# Redesigning a nanobody against a Synechococcus DUF1651 protein

The target is a DUF1651 domain-containing protein from a Synechococcus species.

Target sequence: MQDRSDRAADASLHPHGGEGWLVNGEQELIVQFRPLGAAPQTQWVELRTFRWVRPHPPVPQSQRRMLRSSAIDAWQHMLKVGWRRCAAPVR

Starting nanobody, numbered sequentially along the chain: QVQLQESGGGLVQPGGSLRLSCAASGFNVSIGPSGWFRQAPGKEREFVAASKPLLDSTNYADSVKGRFTISTDNAKNTVYLQMNSLNSGDTAVYYCAASYRLKGIGVLESDYDYWGQGTQVTVSS

A model of the two together, with the target as the first chain:
């Protein structure tokens, strides 16, 4: 019986990162890494920065685009320096 | 293992221009705040410019506003300081600084965790 690697392809299980949400409570910021389109290896990722002071909803601050490889690198660095994965803060 | 290496300093005439570079490794300049400080002989190190790229925010000391521009090249992982209309008061060692923890506008040395070795800029006729 094979544990389906299809379930491991769930975006929430990406081991390298570059997609999803990171939060830094000390800086009161949350950033969404959002892939743009389904293009292959040169896919652009949009980084959407929000100011987030709970219990208020996030407030848009800025956005920028970078190549997926750059986004993965940024994500990994952010985790090393106090940013944490989180669920989407939608309400 | 953050390393910051400044370059581009040198001797320049008053009114001239110079671009300083700060090549980073172990620090991502597209997400982490960075800045420039300078220290003239016998003086305290002073704030020059700061960038918070996730917020698209830049800040400058009043003495350089309108003449200096901080920018980044994400592909080269490098921070720049473009210096125009230089005068003798700009003579100093210029230091690149960086921190992922910067909350304010970055005017204090204690706001920054990582520092380069400095590059000398000399403005003389």
């Amino acid at each position: 019986m094979q544990d389906r690697s299809d379930r491991a392809a769930d975006a929430s299980l990406h081991p390298h990162g570059g997609e999803g949400w990171l939060v830094n409570g000390e800086q009161e910021l949350i950033v969404q890494f959002r892939p743009l389109g389904a293009a292959p290896q040169t896919q652009w990722v949009e980084l959407r920065t929000f100011r987030w002071v709970r219990p208020h909803p996030p407030v848009p601050q800025s956005q920028r685009r970078m190549l997926r490889s750059s986004a993965i690198d940024a994500w990994q660095h952010m985790l090393k320096v106090g940013w944490r994965r989180c669920a989407a803060p939608v309400r | 293992q953050v390393q910051l290496q400044e370059s581009g300093g040198g001797l320049v005439q008053p009114g001239g221009s110079l671009r300083l570079s700060c090549a980073a490794s172990g620090f991502n300049v597209s997400i982490g705040p960075s800045g420039w400080f300078r220290q003239a002989p016998g003086k305290e190190r002073e704030f020059v410019a700061a960038s918070k790229p996730l917020l698209d925010s830049t800040n400058y000391a009043d003495s350089v506003k309108g003449r200096f521009t901080i920018s980044t090249d994400n592909a080269k992982n490098t921070v720049y300081l473009q210096m125009n209309s230089l005068n003798s008061g700009d003579t100093a060692v210029y230091y690149c600084a960086a921190s992922y923890r910067l909350k304010g506008i970055g005017v204090l040395e204690s706001d920054y965790d990582y520092w380069g070795q400095g590059t000398q800029v000399t403005v003389s006729s």

All structures and outcomes here are computed rather than measured, with each change judged by how a prediction model rates the interface.

## Tyrosine in place of Leu54

The starting design is the first template. Its Leu54, in CDR2, packs against the target's Trp83 and forms backbone hydrogen bonds with Thr49 and Ser62. With tyrosine here, the modelled interaction gets much weaker. No reliable binding pose emerges, perhaps because the ring is too bulky for the site.

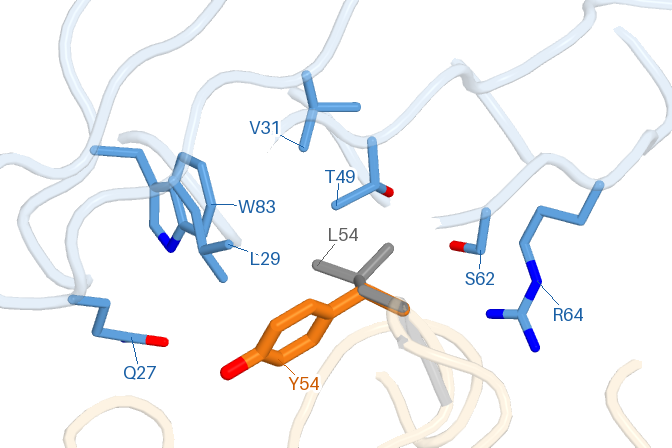
Tyrosine (orange) in place of Leu54 (gray), overlaid on the template's pose, with target residues including Thr49, Ser62 and Trp83 in blue. These views use one predicted model apiece and draw its polar contacts as dashes; the text counts only contacts that most of the models share.

## Phenylalanine in place of Leu55

Next door, the binder's Leu55 rests against the target's Gln61. Phenylalanine is predicted to be damaging. The model cannot place the nanobody with confidence, and a rigid ring may fit here less easily than an aliphatic chain.

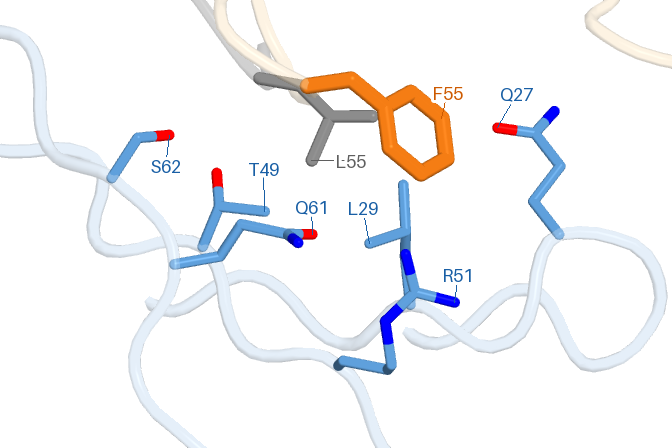
Phenylalanine in place of Leu55, near the target's Leu29, Arg51 and Gln61.

## Alanine, tyrosine and phenylalanine in place of Gly26, Ile31 and Tyr100

In CDR1, Gly26 grazes the target's His77, while Ile31 packs against Ala74 and Met78. Tyr100, in CDR3, lies against the target's His77 and Val81 and hydrogen-bonds through its backbone to Gln27.

Changing all three weakens the modelled interaction and leaves the pose uncertain. Crowding at position 31 is plausible, but no single change can be blamed.

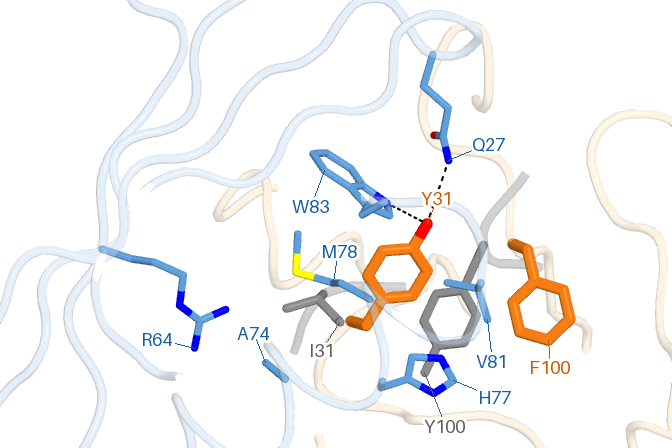
Tyrosine in place of Ile31 and phenylalanine in place of Tyr100, with the target's Ala74, His77, Met78 and Val81.

## Threonine in place of Gly26 and Phe27, glutamate in place of Leu54

The binder's Gly26 and Phe27 only brush the target's His77, whereas Leu54 sits against Trp83. This combination is predicted to be severely damaging, and yields no dependable pose. Burying a charge among hydrophobic residues could be costly, though the threonines may also contribute.

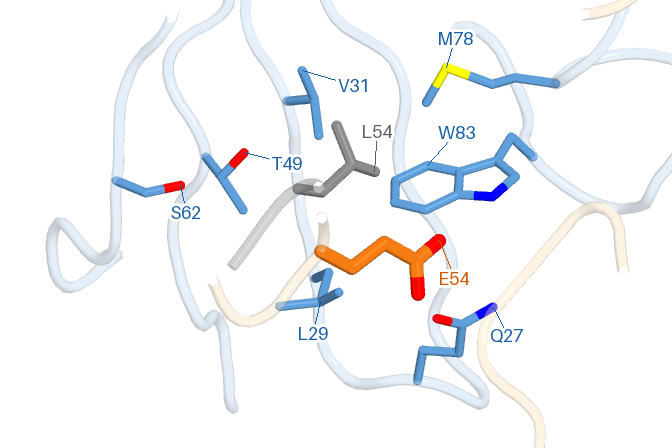
Glutamate in place of Leu54, overlaid on the template's pose near the target's Leu29, Val31 and Trp83.

## Glutamate in place of Lys103

Lys103, in CDR3, lies against the target's Glu26 and forms a salt bridge with it. When its charge is reversed, the modelled interaction gets weaker. The pose is unresolved, but repulsion between the glutamates is a likely cause.

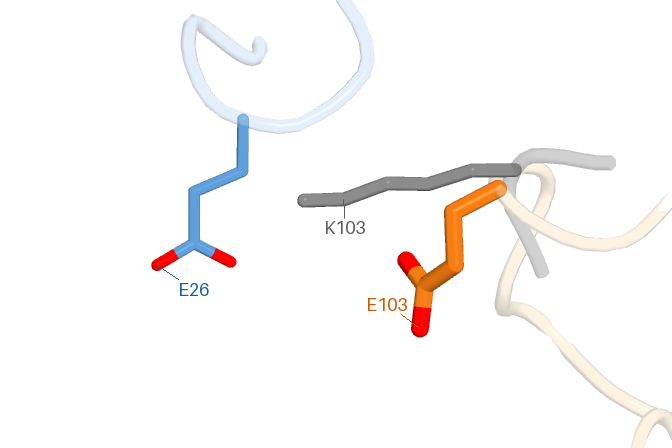
Glutamate in place of Lys103, beside the target's Glu26.

## Aspartate in place of Gly26

The binder's Gly26 has only a glancing contact with the target's His77. Aspartate is predicted to be advantageous, and this variant becomes the template. The contacts do not explain the gain: Asp26 has no lasting partner on the target, and the binder's Lys103 stops packing against the target's Glu26.

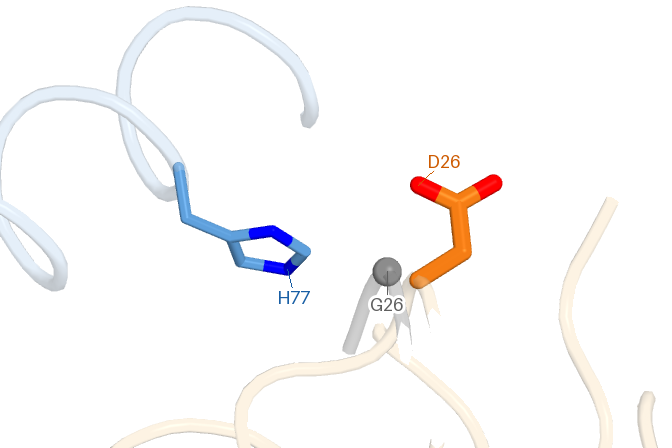
Aspartate in place of Gly26, with the target's His77.

## Isoleucine in place of Leu54

Here the leucine that meets the target's Trp83 gives way to its isomer. The modelled interaction weakens. Ile54 keeps the backbone hydrogen bonds to the target's Thr49 and Ser62, but packs against Thr49 instead of Trp83. Shape seems to matter as well as hydrophobicity, since isoleucine branches closer to the backbone.

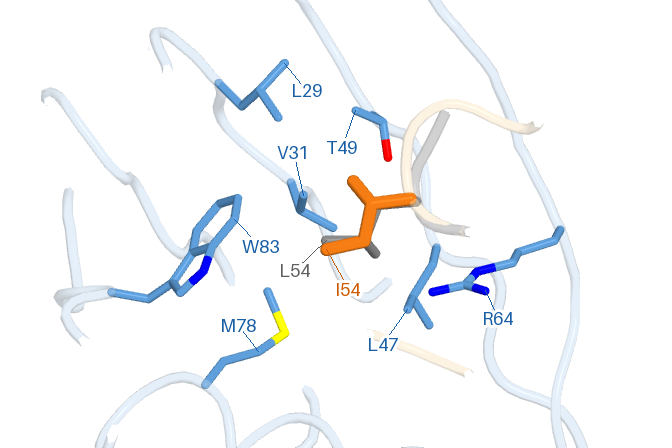
Isoleucine in place of Leu54, among the target's Leu47, Thr49 and Trp83.

## Threonine in place of Asn28

In the current template, Asn28 of CDR1 leans on the target's His77. Threonine is predicted to be damaging. Thr28 packs against the target's Ala74 instead, while the binder's Tyr100 gains packing and a hydrogen bond with His77. Those gains apparently fail to replace asparagine's fit against this helix.

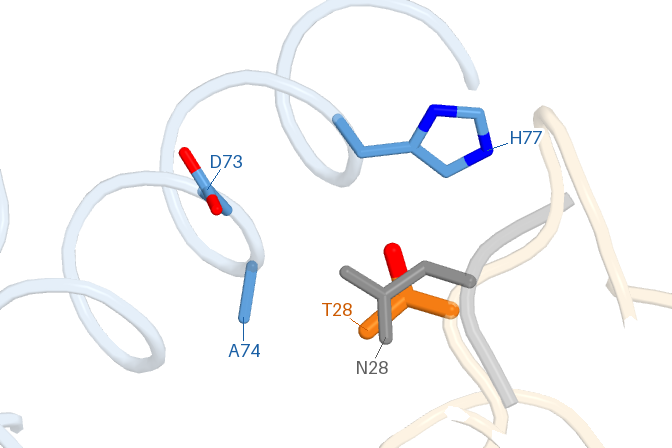
Threonine in place of Asn28, with the target's Asp73, Ala74 and His77.

## Tyrosine in place of Leu54, alongside Asp26

Tyrosine again replaces the leucine beside the target's Trp83, now in the Asp26 template. The predicted damage is severe, and no convincing pose appears. The change in CDR1 seems to make no extra room for a ring in CDR2.

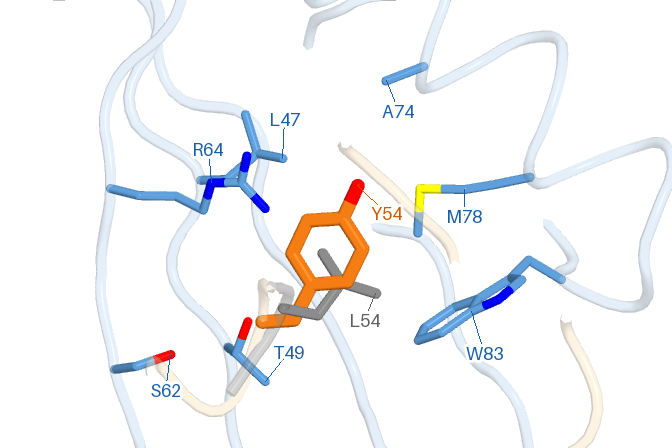
Tyrosine in place of Leu54, overlaid on the template's pose near the target's Thr49, Met78 and Trp83.

## Methionine in place of Ile31

The binder's Ile31 nestles against Ala74, His77 and Met78 on the target's helix. With methionine, the modelled interaction gets far weaker. The model finds no trustworthy pose. Both residues are hydrophobic, so the site may prefer a compact, branched side chain to a long, flexible one.

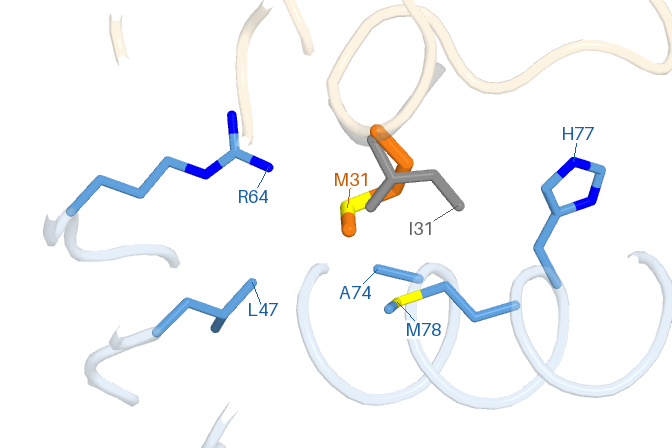
Methionine in place of Ile31, facing the target's Ala74, His77 and Met78.

## Phenylalanine in place of Lys103

The binder's Lys103 now only skims the target's Glu26 and Glu28. Phenylalanine is predicted to be highly damaging, leaving the placement uncertain. Even with little direct contact, a positive charge may suit this acidic patch much better than a nonpolar ring.

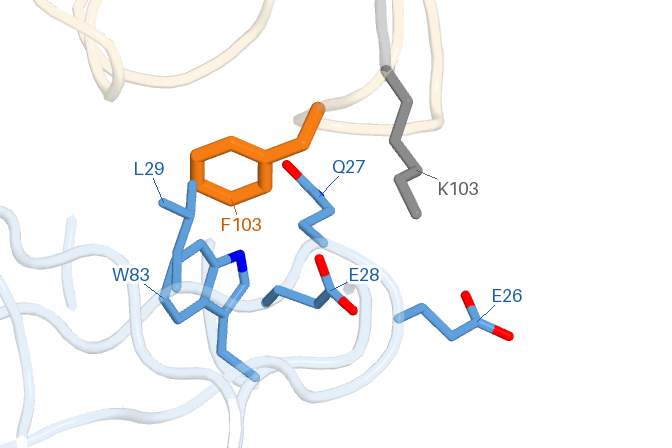
Phenylalanine in place of Lys103, overlaid on the template's pose near the target's Glu26 and Glu28.

## Tyrosine in place of Phe27

The binder's Phe27 makes no consistent contact with the target in this template. Tyrosine is predicted to be tolerated, with no clear gain, so the template stays. Tyr27 just reaches the target's His77, probably too lightly to matter.

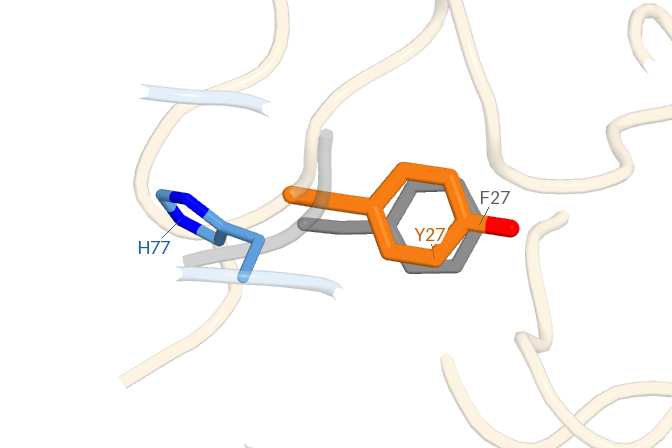
Tyrosine in place of Phe27, with the target's His77.

## Asparagine in place of Tyr100

The binder's Tyr100 packs against the target's Val81, and its backbone hydrogen-bonds to Gln27. With asparagine, the modelled interaction gets stronger, and the change is carried forward.

Asn100 keeps the Val81 contact and hydrogen-bonds to the target's His77. The binder's Leu102 takes over the backbone bond to Gln27, while Leu55 loses its packing against the target's Gln61. A smaller, polar residue may let CDR3 settle more comfortably.

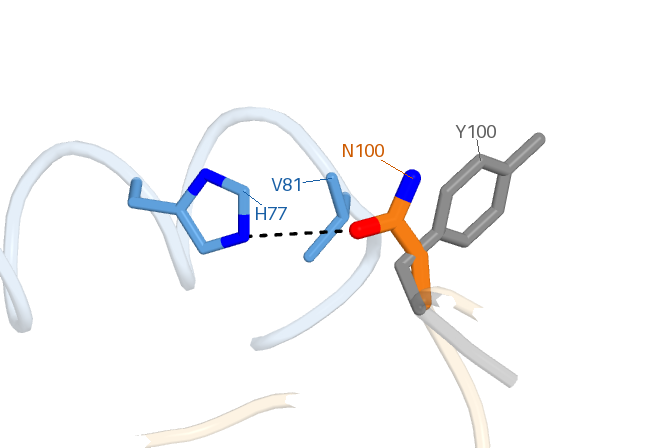
Asparagine in place of Tyr100, beside the target's His77 and Val81.

## Isoleucine in place of Leu55

The binder's Leu55 now lies loosely near the target's Leu29, Thr49, Arg51, Gln61 and Ser62. Isoleucine leaves the modelled interaction essentially unchanged and is not kept. Ile55 does pack against Leu29 and Gln61, but this position seems to accept either aliphatic shape.

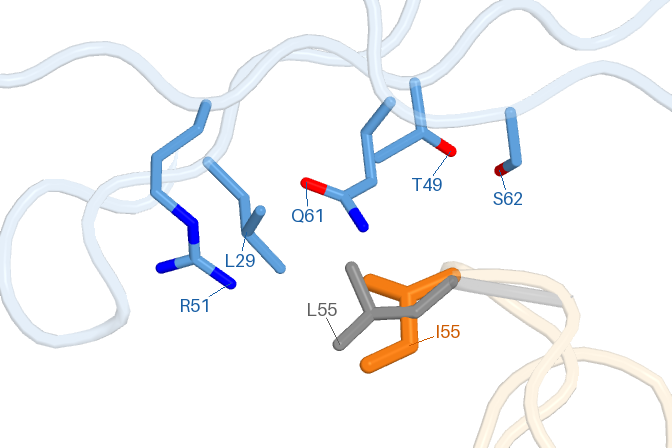
Isoleucine in place of Leu55, with the target's Leu29, Arg51 and Gln61.

## Arginine, asparagine and phenylalanine in place of Asp26, Leu54 and Leu102

The binder's Asp26 has no regular target contact, Leu54 packs against the target's Trp83, and Leu102 forms a backbone hydrogen bond with Gln27. Together, these changes are predicted to be very damaging, and no pose is well supported. Losing the hydrophobic leucine at 54 is a likely factor, though its effect cannot be separated from the others.

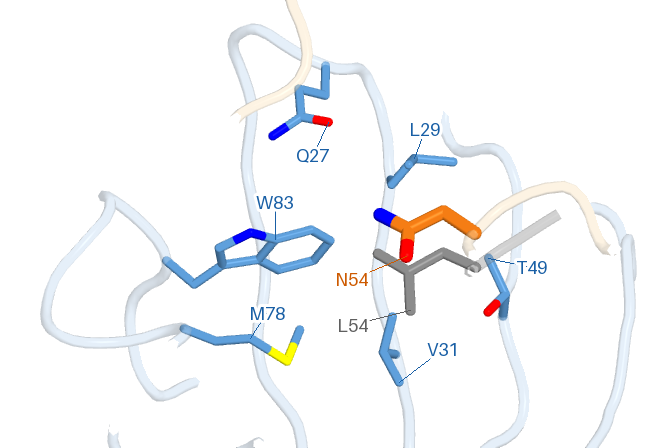
Asparagine in place of Leu54, overlaid on the template's pose near the target's Leu29, Val31 and Trp83.

## Tyrosine in place of Leu54, alongside Asp26 and Asn100

Leu54 still meets the target's Trp83 in the template carrying Asn100. Substituting tyrosine sharply weakens the modelled interaction, again without a credible pose. The same result in different templates points to a local problem of fit.

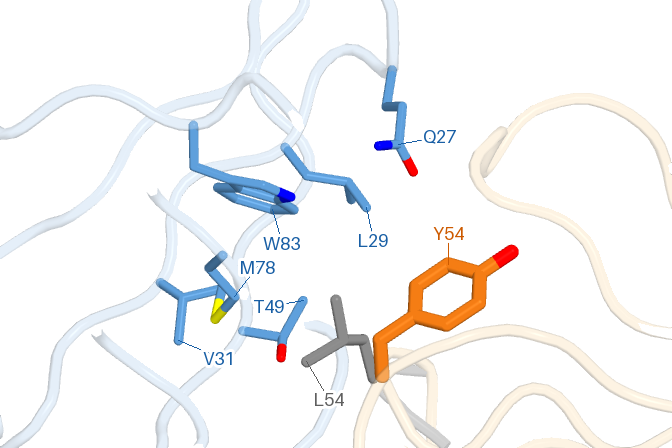
Tyrosine in place of Leu54, overlaid on the template's pose near the target's Val31, Thr49 and Trp83.

## Valine, asparagine and threonine in place of Ile31, Arg101 and Val107

The binder's Ile31 packs against the target's Ala74, His77 and Met78. In CDR3, Arg101 brushes the target's Glu26 and Gln27, and Val107 makes no persistent contact. This set is predicted to be advantageous, and all three changes are kept.

Val31 retains only the packing against Met78, and Thr107 has no steady partner. Asn101 packs against the target's Gln27 and hydrogen-bonds to Gln27, Trp83 and the backbone of Val81. The binder's Leu102 also gains packing against Gln27. An amide can both donate and accept hydrogen bonds, so this network is an appealing explanation, but no variant tests Asn101 alone.

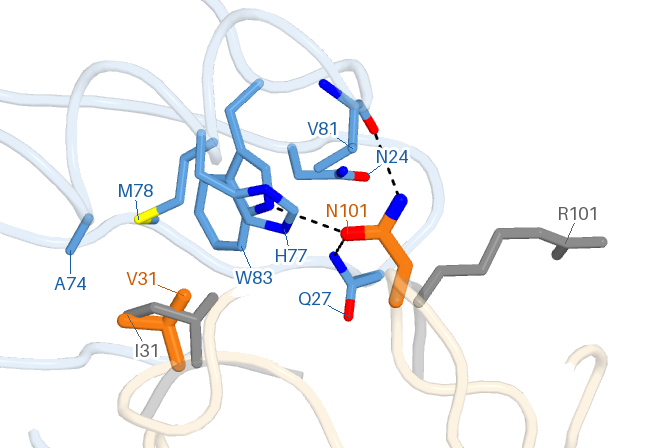
Valine in place of Ile31 and asparagine in place of Arg101, with the target's Gln27, Met78, Val81 and Trp83.

## The resulting design

The best design overall carries Asp26, Val31, Asn100, Asn101 and Thr107. Its interface is confidently modelled, and the predicted interaction is much stronger than at the start.

Final sequence: QVQLQESGGGLVQPGGSLRLSCAASDFNVSVGPSGWFRQAPGKEREFVAASKPLLDSTNYADSVKGRFTISTDNAKNTVYLQMNSLNSGDTAVYYCAASNNLKGIGTLESDYDYWGQGTQVTVSS

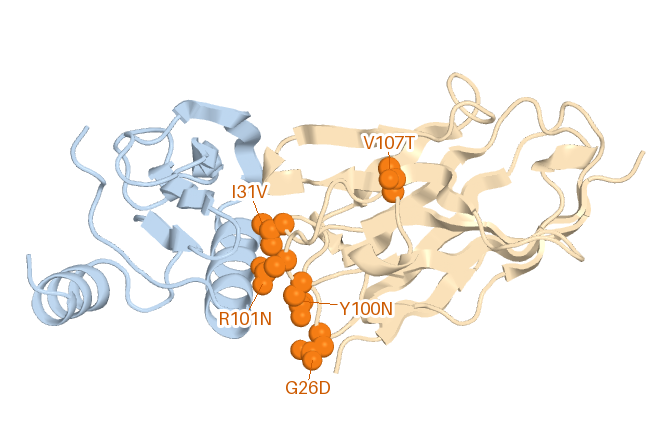
The final complex, with the target in pale blue, the binder in pale orange and the changed side chains as orange spheres.

## What this target wants from a binder

The predictions favor leucine at binder position 54, packed against the target's Trp83, with backbone hydrogen bonds to Thr49 and Ser62. Tyrosine and isoleucine each fare worse there, as do combinations containing glutamate or asparagine. Position 55 accepts leucine or isoleucine better than phenylalanine.

In CDR1, they favor Asn28 over threonine against the target's Ala74 and His77, and a compact, branched residue at 31 against Met78, avoiding methionine and possibly tyrosine. The backbone of the binder's Ser30 adds a hydrogen bond to the target's Arg64. Aspartate at binder position 26 helps for reasons the contacts do not reveal.

In CDR3, the favored arrangement has small amides at 100 and 101, with Asn100 against the target's Val81 and Asn101 linking Gln27, Val81 and Trp83, although Asn101 is supported only in combination. The binder's Leu102 also holds Gln27. Near the target's acidic Glu26 and Glu28, the predictions favor keeping Lys103 and avoiding glutamate or phenylalanine.